# Variants of a minibinder against a bacterial integron gene cassette protein

Target, an integron gene cassette protein: MESIFLIIKITNYNYSQYDFHPSYPGDGWELRGSHCGSGTKREFHSAHTTKEEAELELSGLWYAVIKKNADPDDPYSPVCYHEDSGYIILELQKGTEMFKIEY

Starting minibinder: SLYDDNSMVVKVVLKFGKDGKLYGNVYEVDKNGNSTFLEEKDLNNSMSFDENDDGSVTVTITVDFDGHPLIMRHIVQ

Structure prediction before any mutation:
């Protein structure tokens, strides 16, 4: 049995967007709305002929955590974004597929 | 019939490159099963990955050949 070993990157993300306005008559901030979301994306990193080669490549890949705030010291910052990323190995059986193309 | 005047049969063979990239070799297949190489496609931007309800992953590989999308799907755990 012949296989191809794929490394894919899995990124989990979430974000918040807050719409703060000055309180009238002017002694603070008022939250008037928010938009939040989350998700997961998966993308191709590399392909390898043996599991051992894929595992070696995987061992050199680092988990990543990214935080992006408009102003991290401001509790009224309008945008916060967070993601973390990891990698997995998928074994894909090497194969041949046939297609009929009609013109 | 699989072979008529207005159709063509092709096969796509997945090939691993030593550069860590995935390629698809496209062949024309005649009615006797003879293969003639047509072209090699770089597949590294042609893959998508979707997690299924049971935790398996569907790998979708799309090869554009002569304006026709050839879609291969593999379910892996």
């Amino acid at each position: 049995m012949e296989s191809i070993f794929l490394i894919i990157k899995i990124t989990n993300y979430n974000y918040s967007q807050y719409d703060f306005h000055p309180s009238y008559p002017g002694d603070g901030w008022e939250l008037r709305g928010s938009h939040c979301g989350s998700g997961t994306k998966r993308e191709f990193h590399s392909a390898h002929t043996t599991k051992e080669e894929a595992e070696l490549e995987l061992s050199g890949l680092w988990y990543a955590v990214i935080k992006k705030n408009a102003d991290p010291d401001d509790p009224y910052s309008p945008v916060c974004y967070h993601e973390d990323s990891g990698y997995i190995i998928l074994e894909l059986q090497k194969g041949t597929e046939m297609f009929k193309i009609e013109y | 019939s699989l072979y008529d005047d207005n159709s063509m049969v092709v096969k796509v063979v997945l090939k691993f490159g030593k550069d860590g990239k995935l390629y698809g070799n496209v062949y024309e297949v005649d009615k006797n099963g003879n293969s003639t190489f047509l072209e090699e496609k770089d597949l590294n931007n042609s893959m998508s990955f979707d997690e299924n309800d049971d935790g398996s992953v569907t790998v979708t590989i799309t090869v554009d050949f002569d304006g026709h999308p050839l879609i291969m799907r593999h379910i892996v755990q």

All structures and binding effects described here were computed, and none was measured.

## F49W + F65W

Binder F49 contacted target I8, R42, E43, F44 and L90, while binder F65 lay against target I101. With tryptophan at both positions, the variant greatly underperformed the starting template in silico. It could not be placed reliably on the target, possibly because one or both rings were too large.

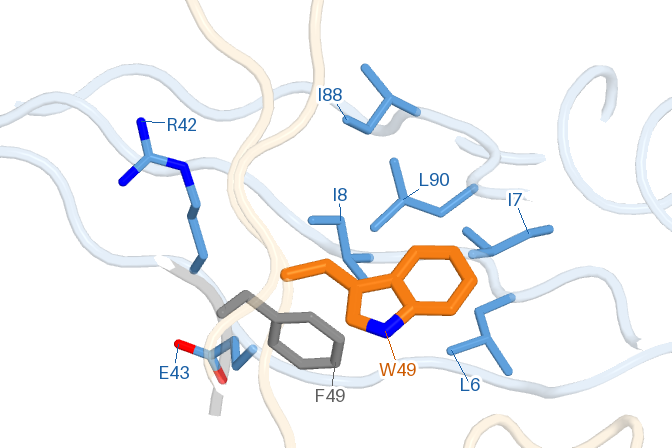
F49W overlaid on the template pose, with the old side chain gray, the new one orange and target residues including I8, R42 and L90 blue. The close-ups each come from a single predicted structure, whose polar contacts are dashed; the text goes by what most predictions agree on, which may be fewer bonds.

## F65Y

Tyrosine replaced binder F65 beside target I101. Predicted binding was essentially unchanged, and the template was kept. Y65 preserved the contact, suggesting that the added hydroxyl was tolerated but contributed little.

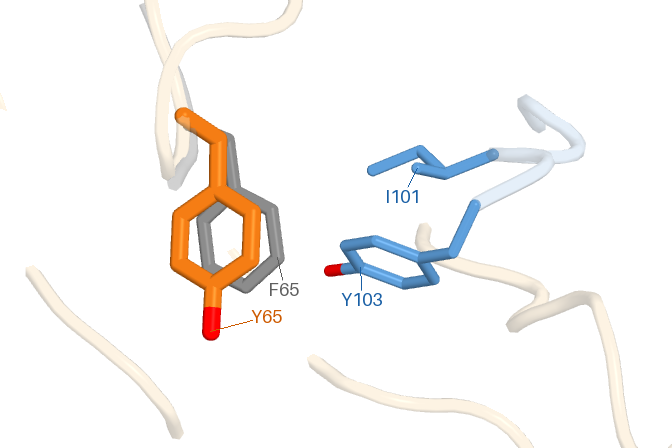
F65Y with target I101 and Y103.

## F49Y

A hydroxyl was added to binder F49, whose target neighbors included I8, F44 and L90. This replacement was predicted to diminish binding. No dependable pose emerged, and a polar group may have been costly among those nonpolar side chains.

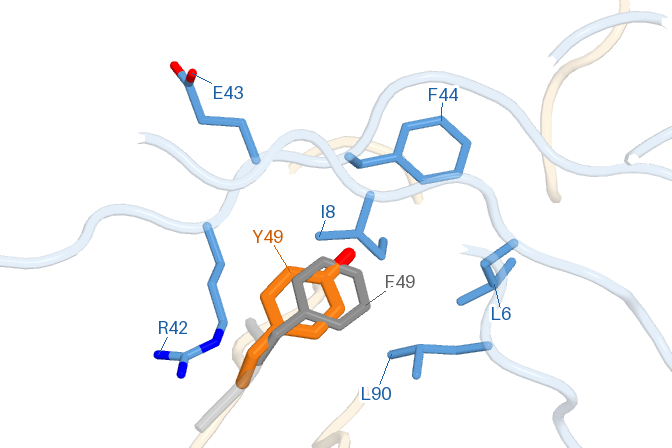
F49Y among target I8, F44 and L90.

## N6Q

Binder loop residue N6, which shared a backbone hydrogen bond with target Y103, became glutamine. The variant matched the template in silico. Q6 kept the bond, which did not involve the side chain.

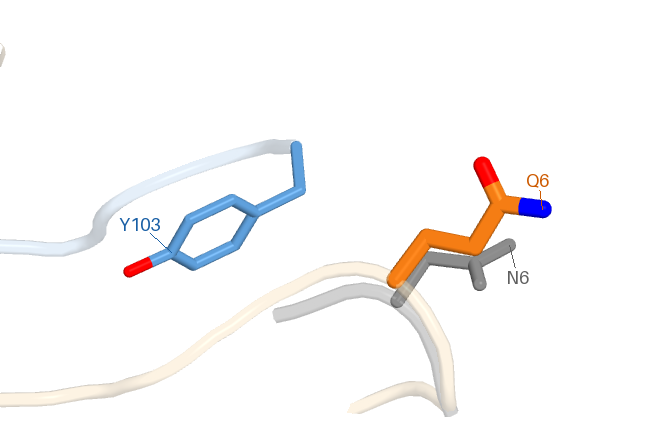
N6Q beside target Y103.

## S7V

Valine replaced S7, which touched target K100 and E102 from the binder's first strand. Expected affinity stayed about level. V7 retained only the K100 contact, so the E102 contact probably mattered little.

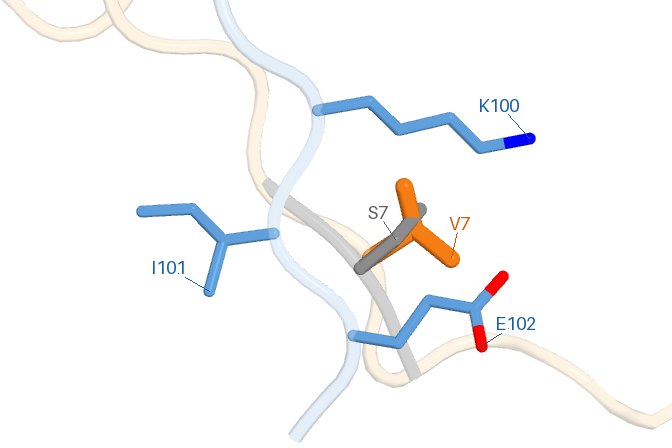
S7V with target K100, I101 and E102.

## V10W + M72R

Binder V10 shared a backbone hydrogen bond with target F99 and rested against F99 and I101, while binder M72 met target E97 and F99. The tryptophan and arginine variant was expected to be a much weaker binder. Its pose was uncertain. Bulk, charge or both may have disrupted this largely nonpolar patch.

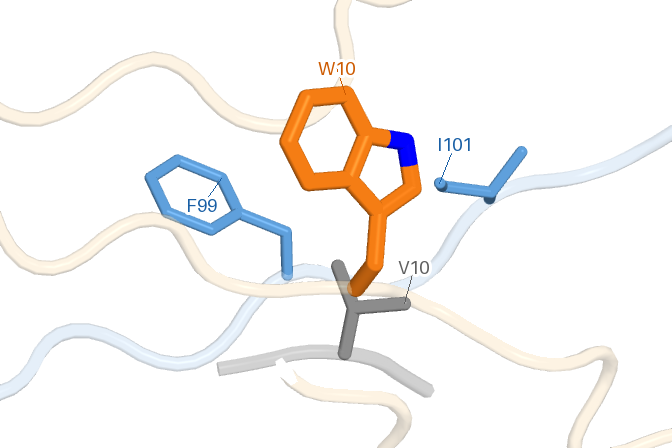
V10W overlaid on the template pose, with target F99 and I101.

## F49K

Lysine replaced the binder F49 ring beside target I8, R42, F44 and L90. The change was predicted to diminish binding sharply. No reliable complex was obtained, plausibly because a positive charge suited neither the nonpolar surface nor target R42.

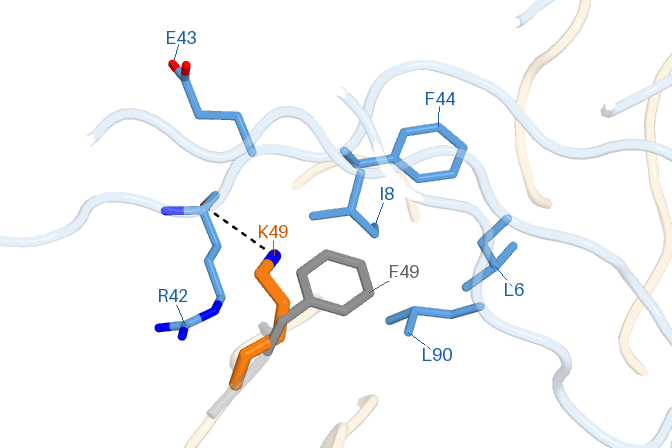
F49K among target I8, R42, F44 and L90.

## L2I + F49M

Binder L2, a loop residue touching target K100, became isoleucine, and methionine replaced binder F49 beside target F44 and L90. The variant underperformed in silico. Its placement was unresolved. A flexible chain may have substituted poorly for the flat ring, although L2I could also have contributed.

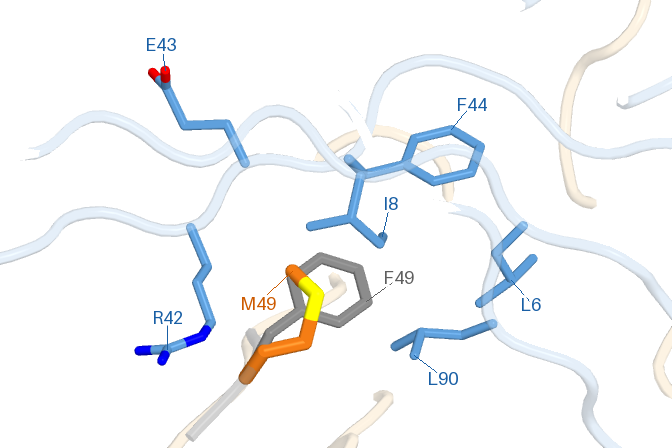
F49M with target I8, F44 and L90.

## N44V + F49R

Binder N44 and F49, which both contacted target F44, became valine and arginine. Together they were expected to reduce affinity greatly. New contacts could not be assigned, but the resemblance to F49K suggested that positive charge at binder position 49 was unfavorable. The effect of N44V was not isolated.

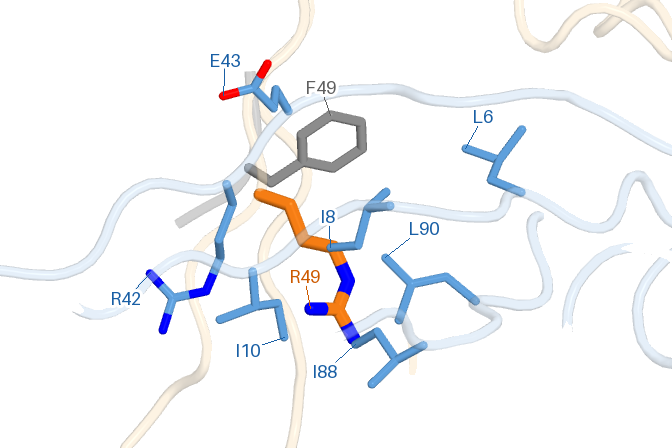
F49R overlaid on the template pose, with target I8, R42 and L90.

## K11I + I71Q

Isoleucine replaced binder K11, which touched target T96 and M98, and glutamine replaced binder I71, which only grazed target E97 and F99. Predicted binding hardly changed, and the starting design remained the template. I11 kept the M98 contact, while Q71 stayed peripheral. Binder L14 gained a backbone hydrogen bond to target G95, and binder V9 took over from V29 against target M98, without evident net benefit.

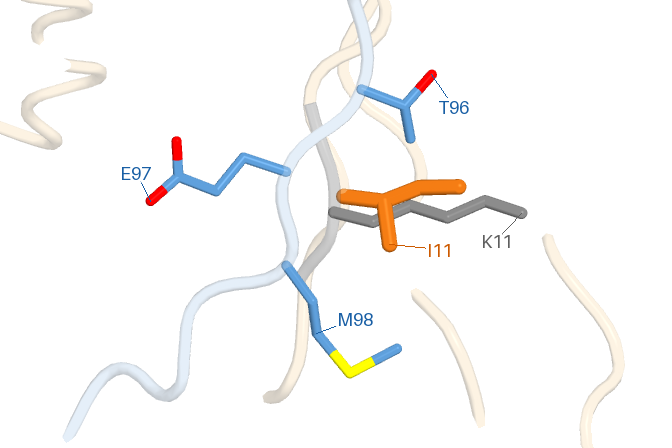
K11I with target T96, E97 and M98.

## N44S

Binder N44, in a loop against target F44, was shortened to serine. The replacement was predicted to boost binding, and this variant became the template. S44 still touched target F44, so the contacts did not explain the gain. The smaller side chain may have fitted more easily beside the ring.

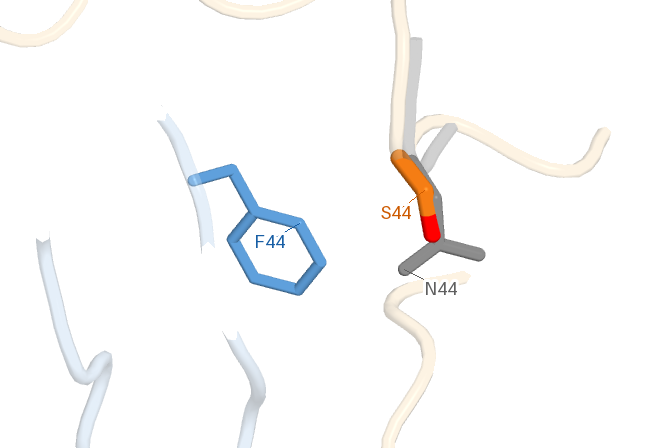
Binder N44S beside target F44.

## M8F + S44D

Binder M8, whose backbone paired with target I101, became phenylalanine, and binder S44, beside target F44, became aspartate. The variant outperformed the template in silico and succeeded it. F8 kept the backbone bond and reached target Y103, whereas D44 made only marginal contact with target F44. Binder D5 gained a salt bridge to target K100 but approached the like-charged E102, and binder G20 lost its backbone bond to target A47. The aromatic contact may have helped, though neither replacement was tested alone.

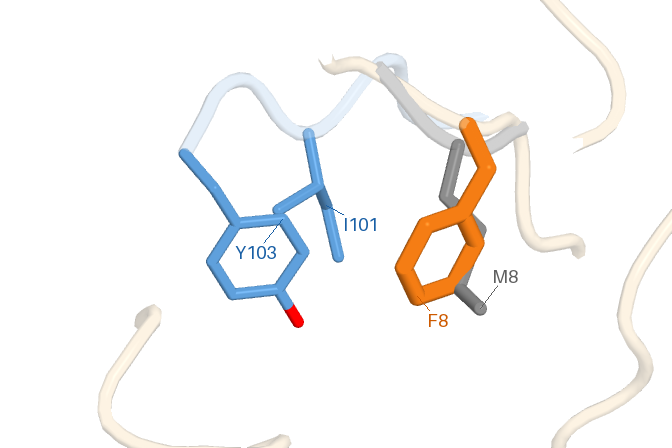
M8F with target I101 and Y103.

## V59Y + I71L

Tyrosine replaced binder V59, on the fifth strand against target L92, and leucine replaced binder I71, at the fringe of target E97 and F99. A far weaker binder was expected. No trustworthy pose was found. Since position 71 had accepted glutamine, crowding by tyrosine seemed the likelier cause.

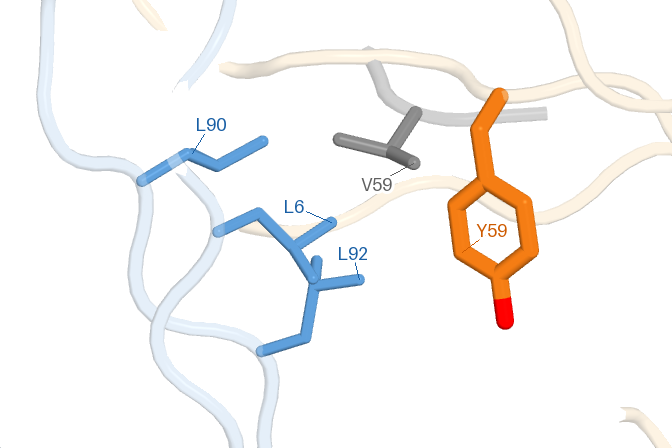
V59Y with target L6, L90 and L92.

## F16A + D44S

Binder F16, which touched target I4, A47, H48 and T49, became alanine, while binder D44, skimming target F44, returned to serine. The pair was expected to enhance affinity and was carried forward. A16 kept all but the I4 contact, S44 settled against target F44 again, and binder G20 regained its backbone bond to target A47. Reduced bulk, the restored serine or both may have let the binder seat better.

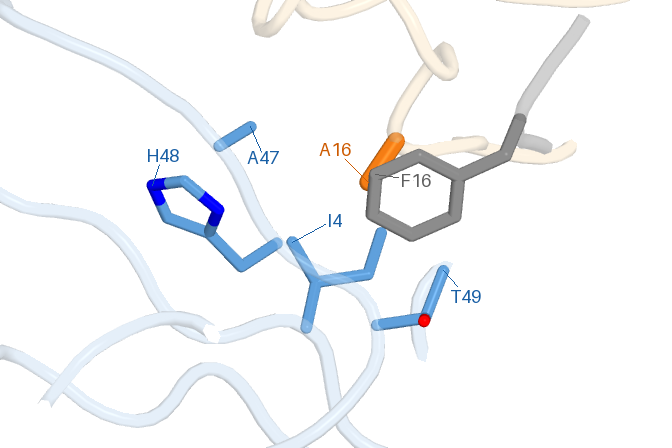
F16A with target I4, A47, H48 and T49.

## F8S + K11G

Serine replaced binder F8 beside target Y103, and glycine replaced binder K11 beside target T96 and M98. The variant performed comparably in silico and was not adopted. These side-chain contacts largely disappeared, but S8 kept the backbone bond to target I101. Strand pairing apparently mattered more here than either side chain.

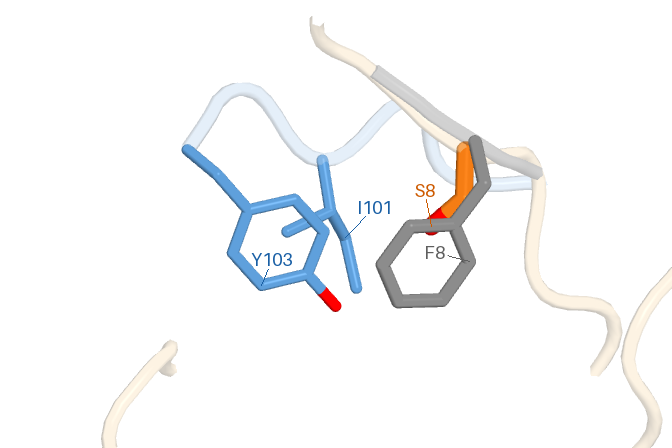
F8S with target I101 and Y103.

## D4W + S7Q

Binder D4, which had no persistent target contact in this template, became tryptophan, and binder S7, against target K100 and E102, became glutamine. No appreciable change in affinity was predicted. W4 found no stable partner and Q7 only brushed the target, suggesting that both positions were permissive.

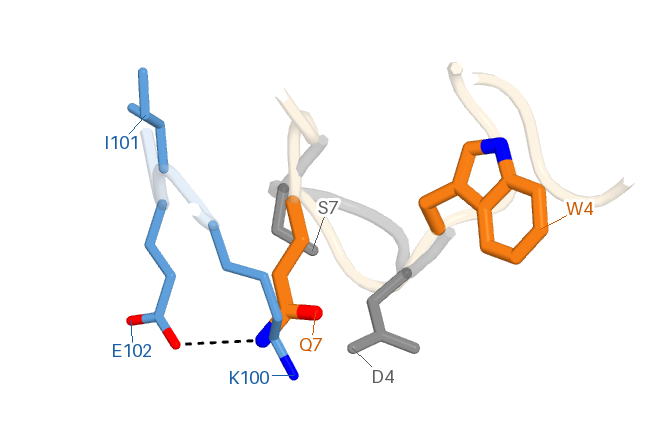
S7Q and D4W with target K100, I101 and E102.

## F8E + F49K

Glutamate replaced binder F8 beside target Y103, and lysine replaced binder F49, which now touched target L6, I8, R42, E43, F44 and L90. The combination was expected to reduce affinity. E8 kept its backbone pairing and hydrogen-bonded to target Y103, while binder D66 lost its bond to that residue. K49 bonded to the backbone of target R42 but lay against only I8 and R42. Lost nonpolar contact was the probable cause, consistent with F49K alone.

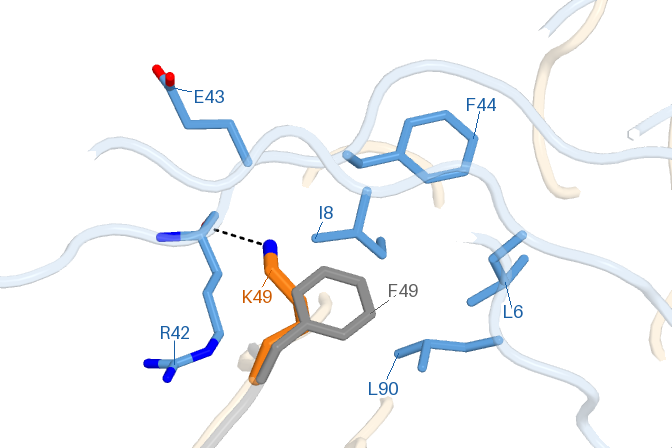
F49K with target L6, I8, R42, E43, F44 and L90.

## F8P + H74N

Binder F8, beside target Y103, became proline, and asparagine replaced binder H74, which touched target L92 and bonded to the Q93 backbone. Predicted binding was similar, so the template stood. P8 kept the backbone bond to target I101 and touched both I101 and Y103. N74 stayed against target L92 and bonded to the K94 backbone instead. These contacts may have offset the loss of hydrogen bonds from binder N6 and D66 to target Y103.

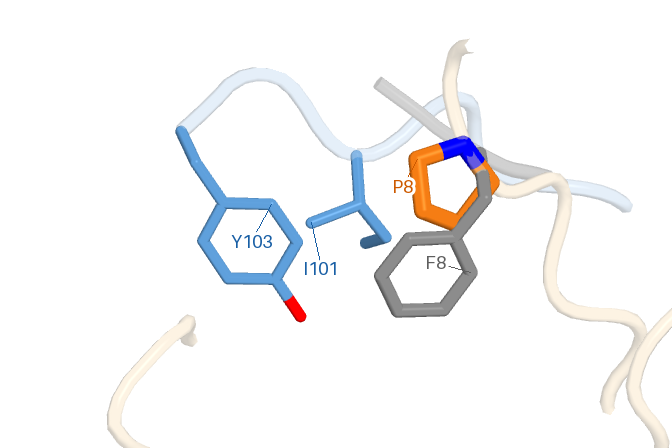
F8P with target I101 and Y103.

## F8I + A16W

Isoleucine replaced binder F8 beside target Y103, and tryptophan replaced binder A16 against target A47, H48 and T49. This variant underperformed the template in silico. Binder I8 preserved the contacts of F8, but W16 reached only target T49, and binder V59 lost contact with target L92. Excess bulk at position 16 was the likelier explanation, although it was not tested alone.

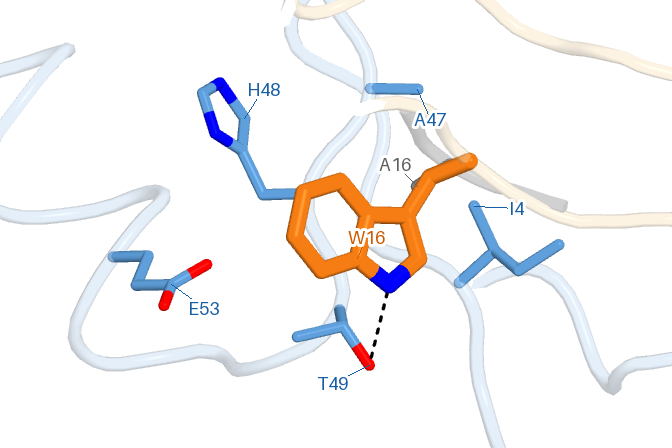
A16W with target I4, A47, H48, T49 and E53.

## M8F + F16A + N44S

The best design carried these replacements relative to the start and was expected to be a much stronger binder, with a confidently modelled interface.

Its sequence: SLYDDNSFVVKVVLKAGKDGKLYGNVYEVDKNGNSTFLEEKDLSNSMSFDENDDGSVTVTITVDFDGHPLIMRHIVQ

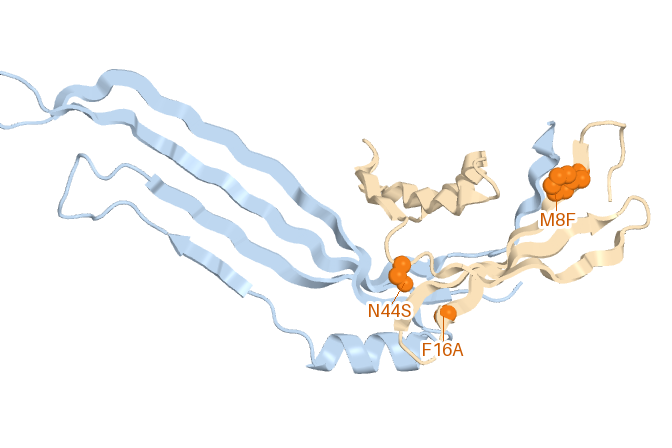
The whole final complex, with the target pale blue, the binder pale orange and the side chains of M8F, F16A and N44S as orange spheres.

The predictions favored a binder whose first strand paired with the target's C-terminal strand, with backbone bonds from binder positions 8, 10, 12 and 14 to target I101, F99, E97 and G95. Nonpolar binder residues V10, V12, F65, L70 and M72 covered target F99 and I101. The clearest side-chain preference was for phenylalanine at binder position 49, against target L6, I8, F44 and L90, since every variant that replaced it underperformed in silico. The predictions also favored serine at binder position 44 and, on evidence from paired replacements only, a small residue at 16 and valine at 59.

Binder positions 4, 6, 7, 8, 11 and 74 tolerated other side chains, and 65 accepted tyrosine. The predictions disfavored charge or added polarity at 49. With less certainty, they also argued against large aromatic residues at 10, 16 and 59, and arginine at 72.